The target was a DSBA-like thioredoxin domain-containing protein from Gammaproteobacteria.

Target sequence: MSGRLRIDVFFDFICPWCLIGKRQLEHAQVQFRSRHPDVQITTVWHGVQLLPQLPVQGEPFADFYRKRLGNADAMTMRQAQVQQAAAAVGLTIDLSHIETMPNTADAHRLFERVSVLGNASQREMLLERLFTAYFRKRENLGCRETLLAIARSCGVDTDVVLDCLKGDATPFDGFPGATSGVPSFQFDRRMTVIGAQPAQALLGAMNESLKESDYQRQPAA

Starting binder: MEKEIVPFYIPLPDGRWFLPVLIIDEKGEEVPALIIVNKDANIVAKTWVSKEILRLVWEIAKMR

Predicted complex (target, then binder):
């Protein structure tokens, strides 16, 4: 086989459903590659800044959620929903341990720059590490020194990323195609699966893209 | 402001899944649909819905 499959993913680092969705997509890709080992999958992750209005230092997490949800019961329900979905994909996410809701503009700039540099291993490590920084390590993704330390831990030469970190809360100029929210997964620019749907649904979209390719090459079939 | 989406899907008793998607048509426009995915990860049914119905479903899902 010589087919190709492109997946465009829209996300923000503060979005727990985006991390859960990343796991669902990984599970779907393992299954897809098992059945279609000769198909080349290209996955492009497009940053979306959910909270562009936050100051560079961010906002205390508890204050952010109290203002947004209005009561402690709503926060407890959201934490339980997230924990259950995360556990189903082997993640532990405890929103109560997060200290700062960060401005993610520079984190997206860092990830975009590393993606352009072309080292797929570094890009993949950085993507996971930036999610982990927020969800597990209590690191502020709005902090320039934190972002540089994260980049170094992924093997990135910080000299090639210094100039992309603005440090001033300038909003990230994101990809305009994220109108349906995050996460969303677009398969060969033909079908968008909205939200962190189960791996079988994502796999279904991947298989559908492959079928459409075969139809175009074999119109009588 | 972009929105965080809580997933909406319905598992069916026989291992199928029912969920919303957007399908990009020949004009490049996103057209909302509901699909059924079977246990072998094949899409076995599609039905088109209005963008307003899909938007309302997502708005209701976000309220949870």
């Amino acid at each position: 086989m010589s087919g190709r499959l492109r997946i465009d993913v829209f996300f923000d680092f503060i979005c727990p459903w985006c991390l859960i969705g990343k796991r669902q997509l990984e599970h779907a890709q393992v299954q897809f590659r098992s059945r279609h080992p000769d198909v080349q999958i290209t996955t492009v992750w497009h940053g979306v800044q959910l909270l562009p209005q936050l100051p560079v230092q961010g906002e205390p997490f508890a204050d952010f959620y109290r203002k947004r949800l209005g009561n402690a019961d709503a926060m407890t329900m959201r934490q339980a929903q997230v924990q259950q979905a995360a556990a189903a994909v082997g993640l532990t996410i405890d929103l109560s341990h997060i200290e700062t809701m960060p401005n993610t503009a520079d984190a997206h700039r860092l990830f975009e720059r590393v993606s352009v540099l072309g080292n797929a291993s570094q890009r993949e490590m950085l993507l996971e590490r930036l999610f982990t920084a927020y969800f597990r390590k209590r690191e502020n993704l709005g902090c320039r020194e934190t972002l540089l330390a994260i980049a170094r831990s992924c093997g990135v030469d910080t000299d090639v990323v210094l100039d992309c970190l603005k440090g001033d809360a300038t909003p990230f100029d994101g990809f305009p195609g994220a109108t349906s929210g995050v996460p969303s997964f677009q398969f060969d620019r033909r079908m968008t699966v909205i939200g962190a749907q189960p791996a079988q649904a994502l796999l279904g979209a991947m298989n559908e893209s492959l079928k459409e390719s075969d139809y175009q090459r074999q119109p009588a079939a | 402001m972009e929105k965080e989406i809580v997933p909406f899907y319905i598992p069916l008793p026989d291992g199928r899944w029912f969920l919303p998607v957007l399908i990009i048509d020949e004009k490049g426009e996103e057209v909302p649909a509901l699909i059924i995915v079977n246990k072998d990860a094949n899409i076995v049914a599609k039905t088109w819905v209005s963008k307003e119905i899909l938007r309302l479903v997502w708005e209701i899902a976000k309220m949870r």

All structures and binding effects described here came from computation, not from measurement.

## Mutant 1: position 40

The change p.Asp40Asn left predicted binding essentially unchanged. In a binder loop, Asp40 had hydrogen-bonded to target Arg35 through its backbone, whereas Asn40 only grazed target Arg35 and Asn207. Neither that bond nor the negative charge appeared important, and the starting design was retained.

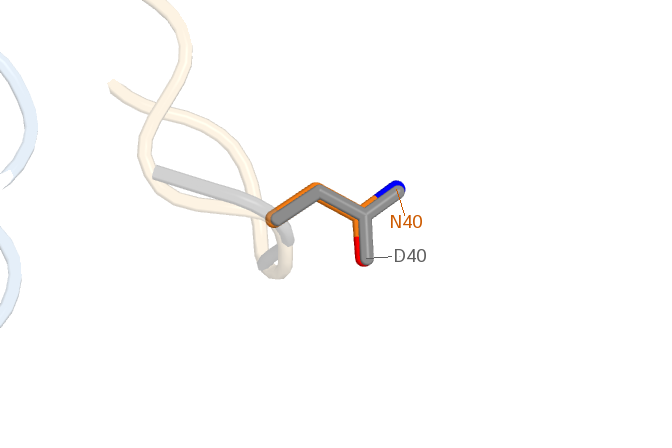
The site of p.Asp40Asn, with the old side chain gray and the new one orange; target residues, blue in other close-ups, are too distant to be drawn. These views use one predicted model apiece and draw its polar contacts as dashes; a bond that most other predictions lack is treated as absent in the text.

## Mutant 2: position 6

With p.Val6Ile, predicted binding stayed about the same. Both side chains rested against target Trp17 from the binder's N-terminal loop, so a slightly larger branched hydrophobe seemed to add nothing. Valine stayed.

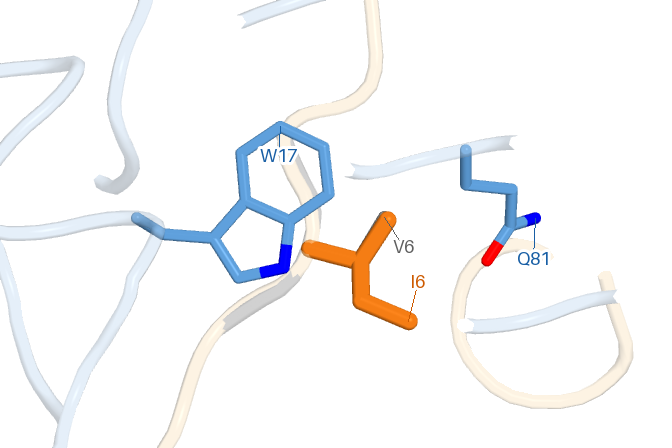
The change p.Val6Ile beside target Trp17 and Gln81.

## Mutant 3: position 39

The loop change p.Lys39Ser made no appreciable difference to predicted binding and was not kept. Serine preserved the backbone hydrogen bond to target Gln200, which probably explained why the long lysine side chain was dispensable. Elsewhere, binder Lys46 lost its salt bridge with target Glu208 at no evident cost.

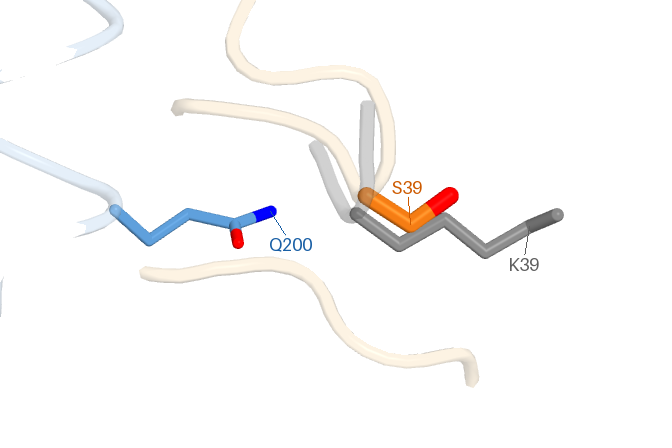
The change p.Lys39Ser with target Gln200.

## Mutant 4: position 46

After p.Lys46Arg, in the binder's fourth strand, predicted binding was effectively unchanged. Arginine formed a salt bridge with target Glu208 just as lysine had, suggesting that either positive group served. Lysine was retained.

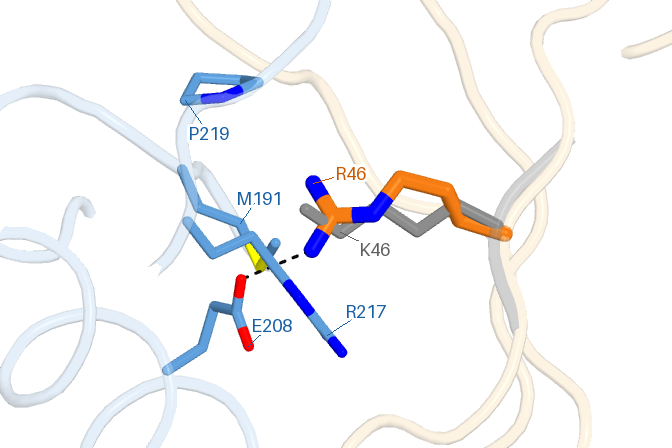
The change p.Lys46Arg near target Met191, Glu208, Arg217 and Pro219.

## Mutant 5: positions 4 and 54

Together, p.Glu4His and p.Leu54Ile reduced predicted binding, and neither was kept. Binder Glu4 had lain against target Cys15 and Trp17 while forming a salt bridge with target Arg78. Histidine, lacking the negative charge, held only the Cys15 contact. Position 54, in the binder's helix, made no stable target contact with either side chain. The lost salt bridge was the likelier cause, although the changes were not tested separately.

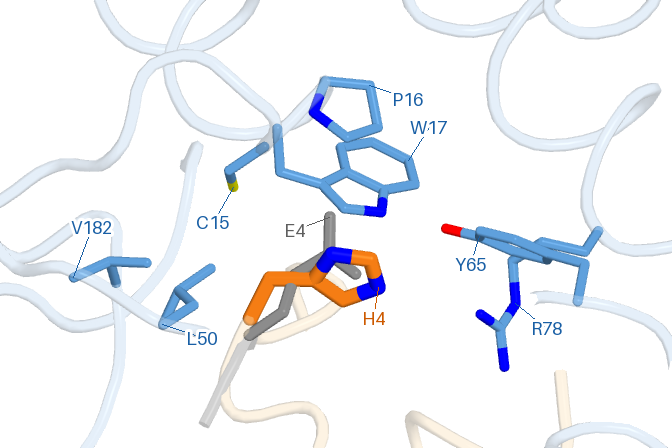
The change p.Glu4His among target residues including Cys15, Trp17, Leu50 and Arg78.

## Mutant 6: position 20

The change p.Pro20Glu greatly reduced predicted binding and was discarded. Pro20, in the binder's second strand, had only brushed target Gln197, and the mutant could not be placed reliably on the target. So slight a contact did not explain the loss. Proline may have maintained the strand's shape, or a charge may have been poorly tolerated there.

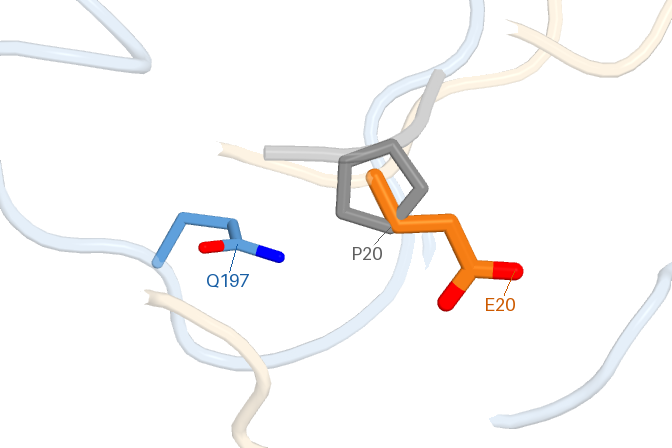
The change p.Pro20Glu with target Gln197.

## Mutant 7: position 58

For p.Trp58Ile, predicted binding remained level with the starting design. Trp58, in the binder's helix, had made marginal contact with target Ile194, while isoleucine made no lasting contact. Binder Ile24 also parted from target Gln186. Neither contact seemed to matter much, and tryptophan stayed.

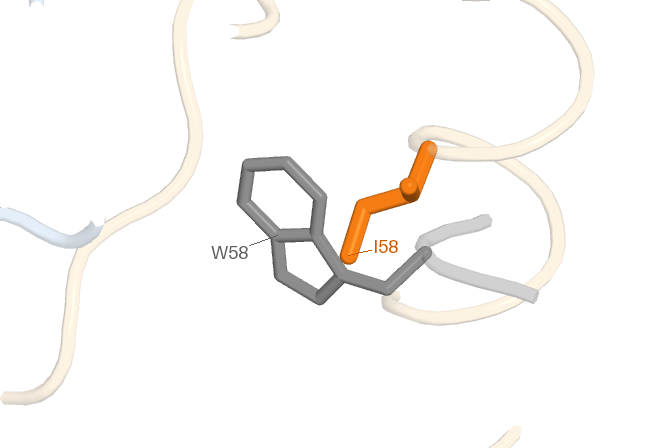
The change p.Trp58Ile, with the old binder overlaid on the new pose and no target residue near enough to draw.

## Mutant 8: positions 43 and 58

Combining p.Ile43His with p.Trp58Leu sharply reduced predicted binding, so both were dropped. Binder loop residue Ile43 had nestled against target Met191, Gly204 and Glu208. Histidine kept only Glu208, adding a hydrogen bond to it. Binder Leu58 packed against target Ile194 and binder Leu19 gained contact with target Val193, but binder Ile24 lost target Gln186 and Arg189.

Since position 58 had tolerated isoleucine, lost hydrophobic packing at position 43 was the more plausible cause, though no mutant isolated it.

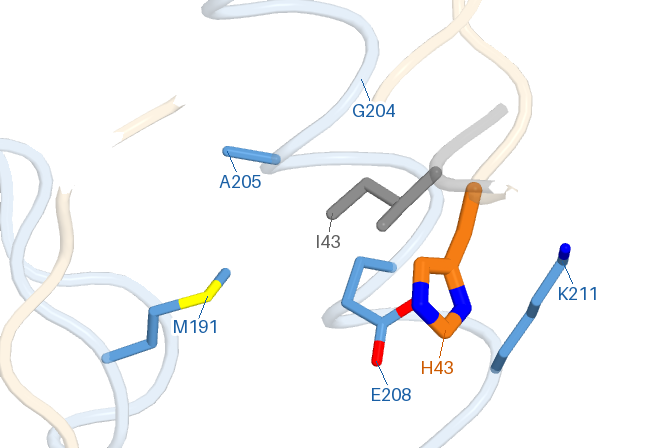
The change p.Ile43His among target Met191, Gly204, Ala205, Glu208 and Lys211.

## Mutant 9: position 41

With p.Ala41Phe, predicted binding was much reduced, and alanine stayed. Both residues touched target Leu203 from a binder loop and made a backbone hydrogen bond to target Asn207. The phenyl ring also reached target Gln200, but binder Lys39 lost its backbone hydrogen bond to that residue. The added bulk probably disturbed the loop's fit against the target helix.

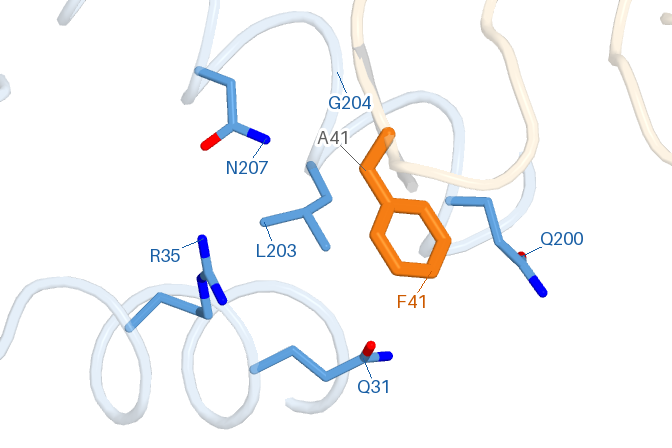
The change p.Ala41Phe near target residues including Gln200, Leu203, Gly204 and Asn207.

## Mutant 10: position 6

The change p.Val6Pro improved predicted binding, giving a new best design so far. Proline lay against target Trp17 as valine had, and the differences arose elsewhere. Binder Ile5 gained a backbone-to-backbone hydrogen bond with target Ala196, binder Glu4 shifted its packing from target Trp17 to Leu50, and the binder's own Trp17 reached target Ala201.

Proline restricts backbone rotation and may have held the loop in a shape suited to the target, which the extra bulk of isoleucine would not have done.

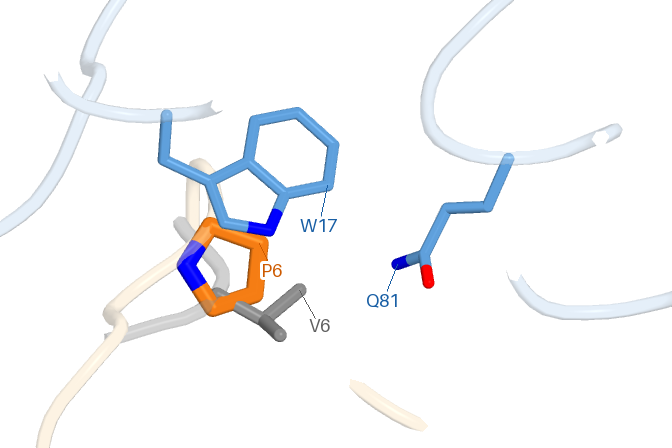
The change p.Val6Pro beside target Trp17 and Gln81.

## Mutant 11: position 19

Added to the Pro6 design, p.Leu19Arg reduced predicted binding and was not kept. Leucine, in the second strand, had rested on target Gln197. Arginine kept that contact, added a hydrogen bond to it and reached target Pro198, while binder Pro20 gained a backbone hydrogen bond with target Ile194. However, binder Tyr9 and Trp17 both lost target Pro198, and the latter also lost target Gln200. Arginine may have displaced aromatic packing worth more than the new polar bonds.

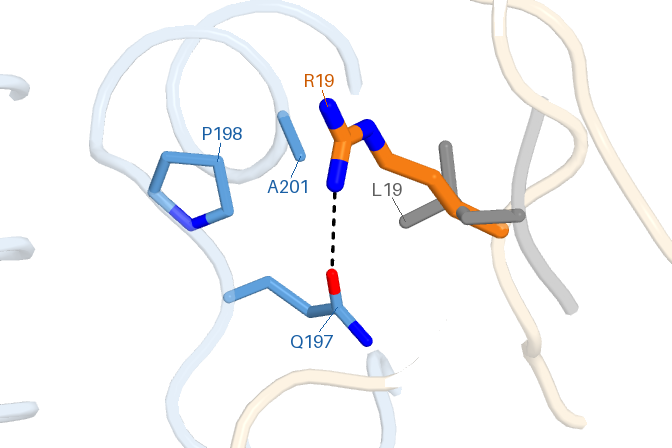
The change p.Leu19Arg with target Gln197, Pro198 and Ala201.

## Mutant 12: position 8

After p.Phe8Ala, predicted binding roughly matched the best design so far. The backbone hydrogen bond from this loop position to target Gln197 survived removal of the ring, and binder Trp58 settled against target Ile194. The position seemed to act mainly through its backbone. Phenylalanine was retained.

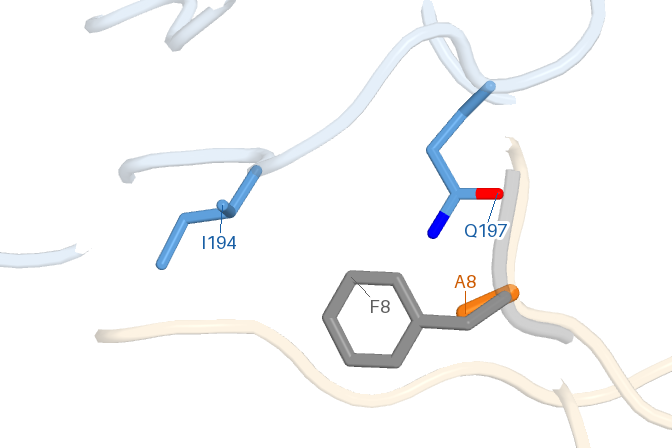
The change p.Phe8Ala with target Ile194 and Gln197.

## Mutant 13: positions 3 and 6

The pair p.Lys3Leu and p.Pro6Thr reduced predicted binding and was set aside. Binder Lys3 had made a backbone-to-backbone hydrogen bond with target Val182, whereas leucine merely skimmed target Leu50, Gly181 and Val182. Threonine still touched target Trp17, but the contacts that had arrived with proline disappeared, including the bond from binder Ile5 to target Ala196. Looser backbone pairing was a plausible cause, with each change's share unresolved.

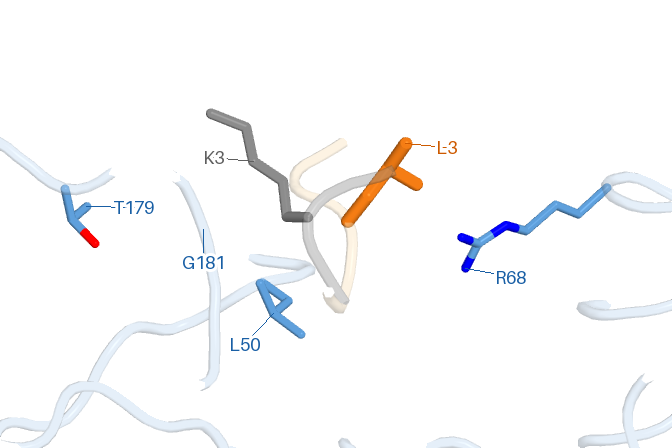
The change p.Lys3Leu near target Leu50, Arg68, Thr179 and Gly181.

## Mutant 14: positions 6 and 41

When p.Pro6Gln accompanied p.Ala41Tyr, predicted binding was greatly reduced, and neither was carried forward. Glutamine stayed against target Trp17, but binder Ile5 lost its packing with target Val182. Tyrosine behaved like phenylalanine at position 41, keeping alanine's contacts and reaching target Gln200 while binder Lys39 lost its hydrogen bond there. This again suggested crowding by an aromatic ring, although removing proline could also have contributed.

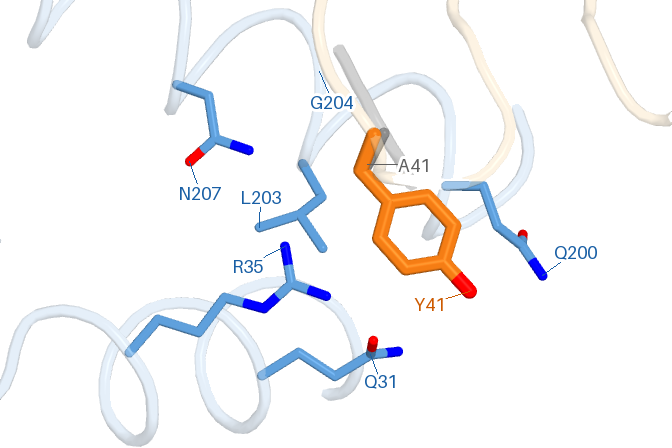
The change p.Ala41Tyr near target residues including Gln200, Leu203, Gly204 and Asn207.

## Mutant 15: positions 17 and 23

With p.Trp17Ile and p.Ile23Asp, both in the binder's second strand, predicted binding improved, and both joined Pro6 in the best design so far. Ile17 kept contact with target Gln200 and Ala201 but gave up Pro198. Binder Gly15 and Val37 gained backbone hydrogen bonds to target Gln200, perhaps because the smaller side chain allowed a closer approach.

Binder Ile23 had packed against target Met191, whereas Asp23 lay only lightly against it and target Arg190, whose positive charge might have suited aspartate. Binder Ile24 lost its backbone pairing with target Arg190 and its contacts with target Gln186 and Arg189. Neither change could be credited alone.

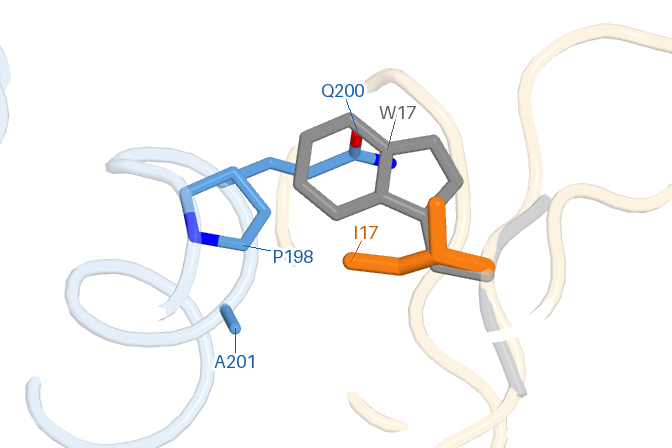
The binder change p.Trp17Ile with target Pro198, Gln200 and Ala201.

## Mutant 16: position 54

The change p.Leu54His improved predicted binding and was kept. Neither side chain made a persistent target contact from this helix position, although binder Leu22 gained packing against target Thr192. Direct contacts did not explain the gain, which may have reflected an adjustment within the binder.

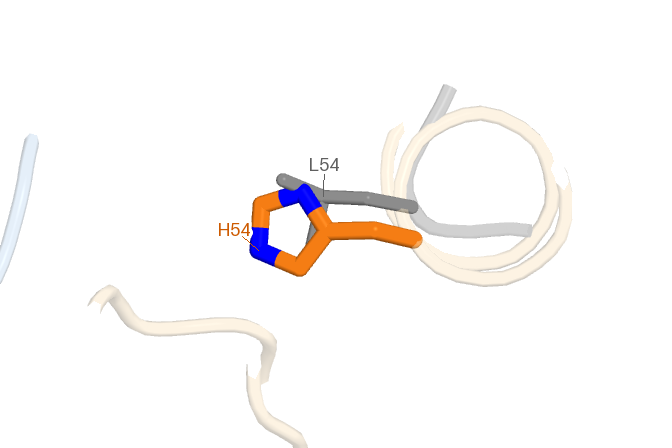
The change p.Leu54His, with no target residue close enough to draw.

## The resulting design and the target's preferences

The best design overall carried p.Val6Pro, p.Trp17Ile, p.Ile23Asp and p.Leu54His. Its predicted binding was greatly improved over the start, and its interface was modelled with confidence.

Final binder: MEKEIPPFYIPLPDGRIFLPVLDIDEKGEEVPALIIVNKDANIVAKTWVSKEIHRLVWEIAKMR

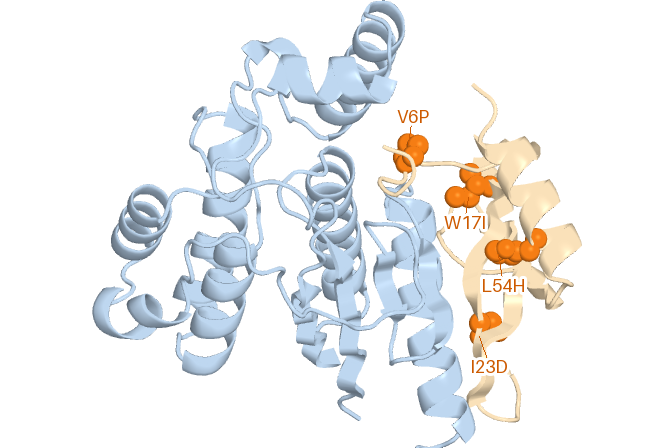
The whole final complex, with the target pale blue, the binder pale orange and side chains that differ from the start as orange spheres.

The predictions favored an N-terminal loop whose backbone, at binder positions 3 and 5, paired with target Val182 and, at position 5, with target Ala196. Proline was the best residue tried at position 6, lying with binder Pro7 against target Trp17. An acidic side chain at position 4, facing target Arg78, appeared worth preserving.

In the second strand, the predictions preferred leucine to arginine at position 19 and strongly preferred proline to glutamate at 20. Isoleucine at 17 and aspartate at 23 were favored as a pair, and Asp23 formed a salt bridge with target Arg190 in the final model. Binder Val21 and Leu22 covered target Met191 and Ile194 but were never varied.

Against the target helix spanning Gln200 to Glu208, the predictions favored a small residue at binder position 41 and probably an aliphatic one at 43. Histidine was preferred at binder position 54 for unclear reasons, while positions 8, 39, 40, 46 and 58 tolerated the single changes tried. The predictions argued most clearly against aromatic bulk at 41 and the charged residues tried at 19 and 20. At 19 and 41, new contacts came at the expense of neighboring ones, and predicted binding fell.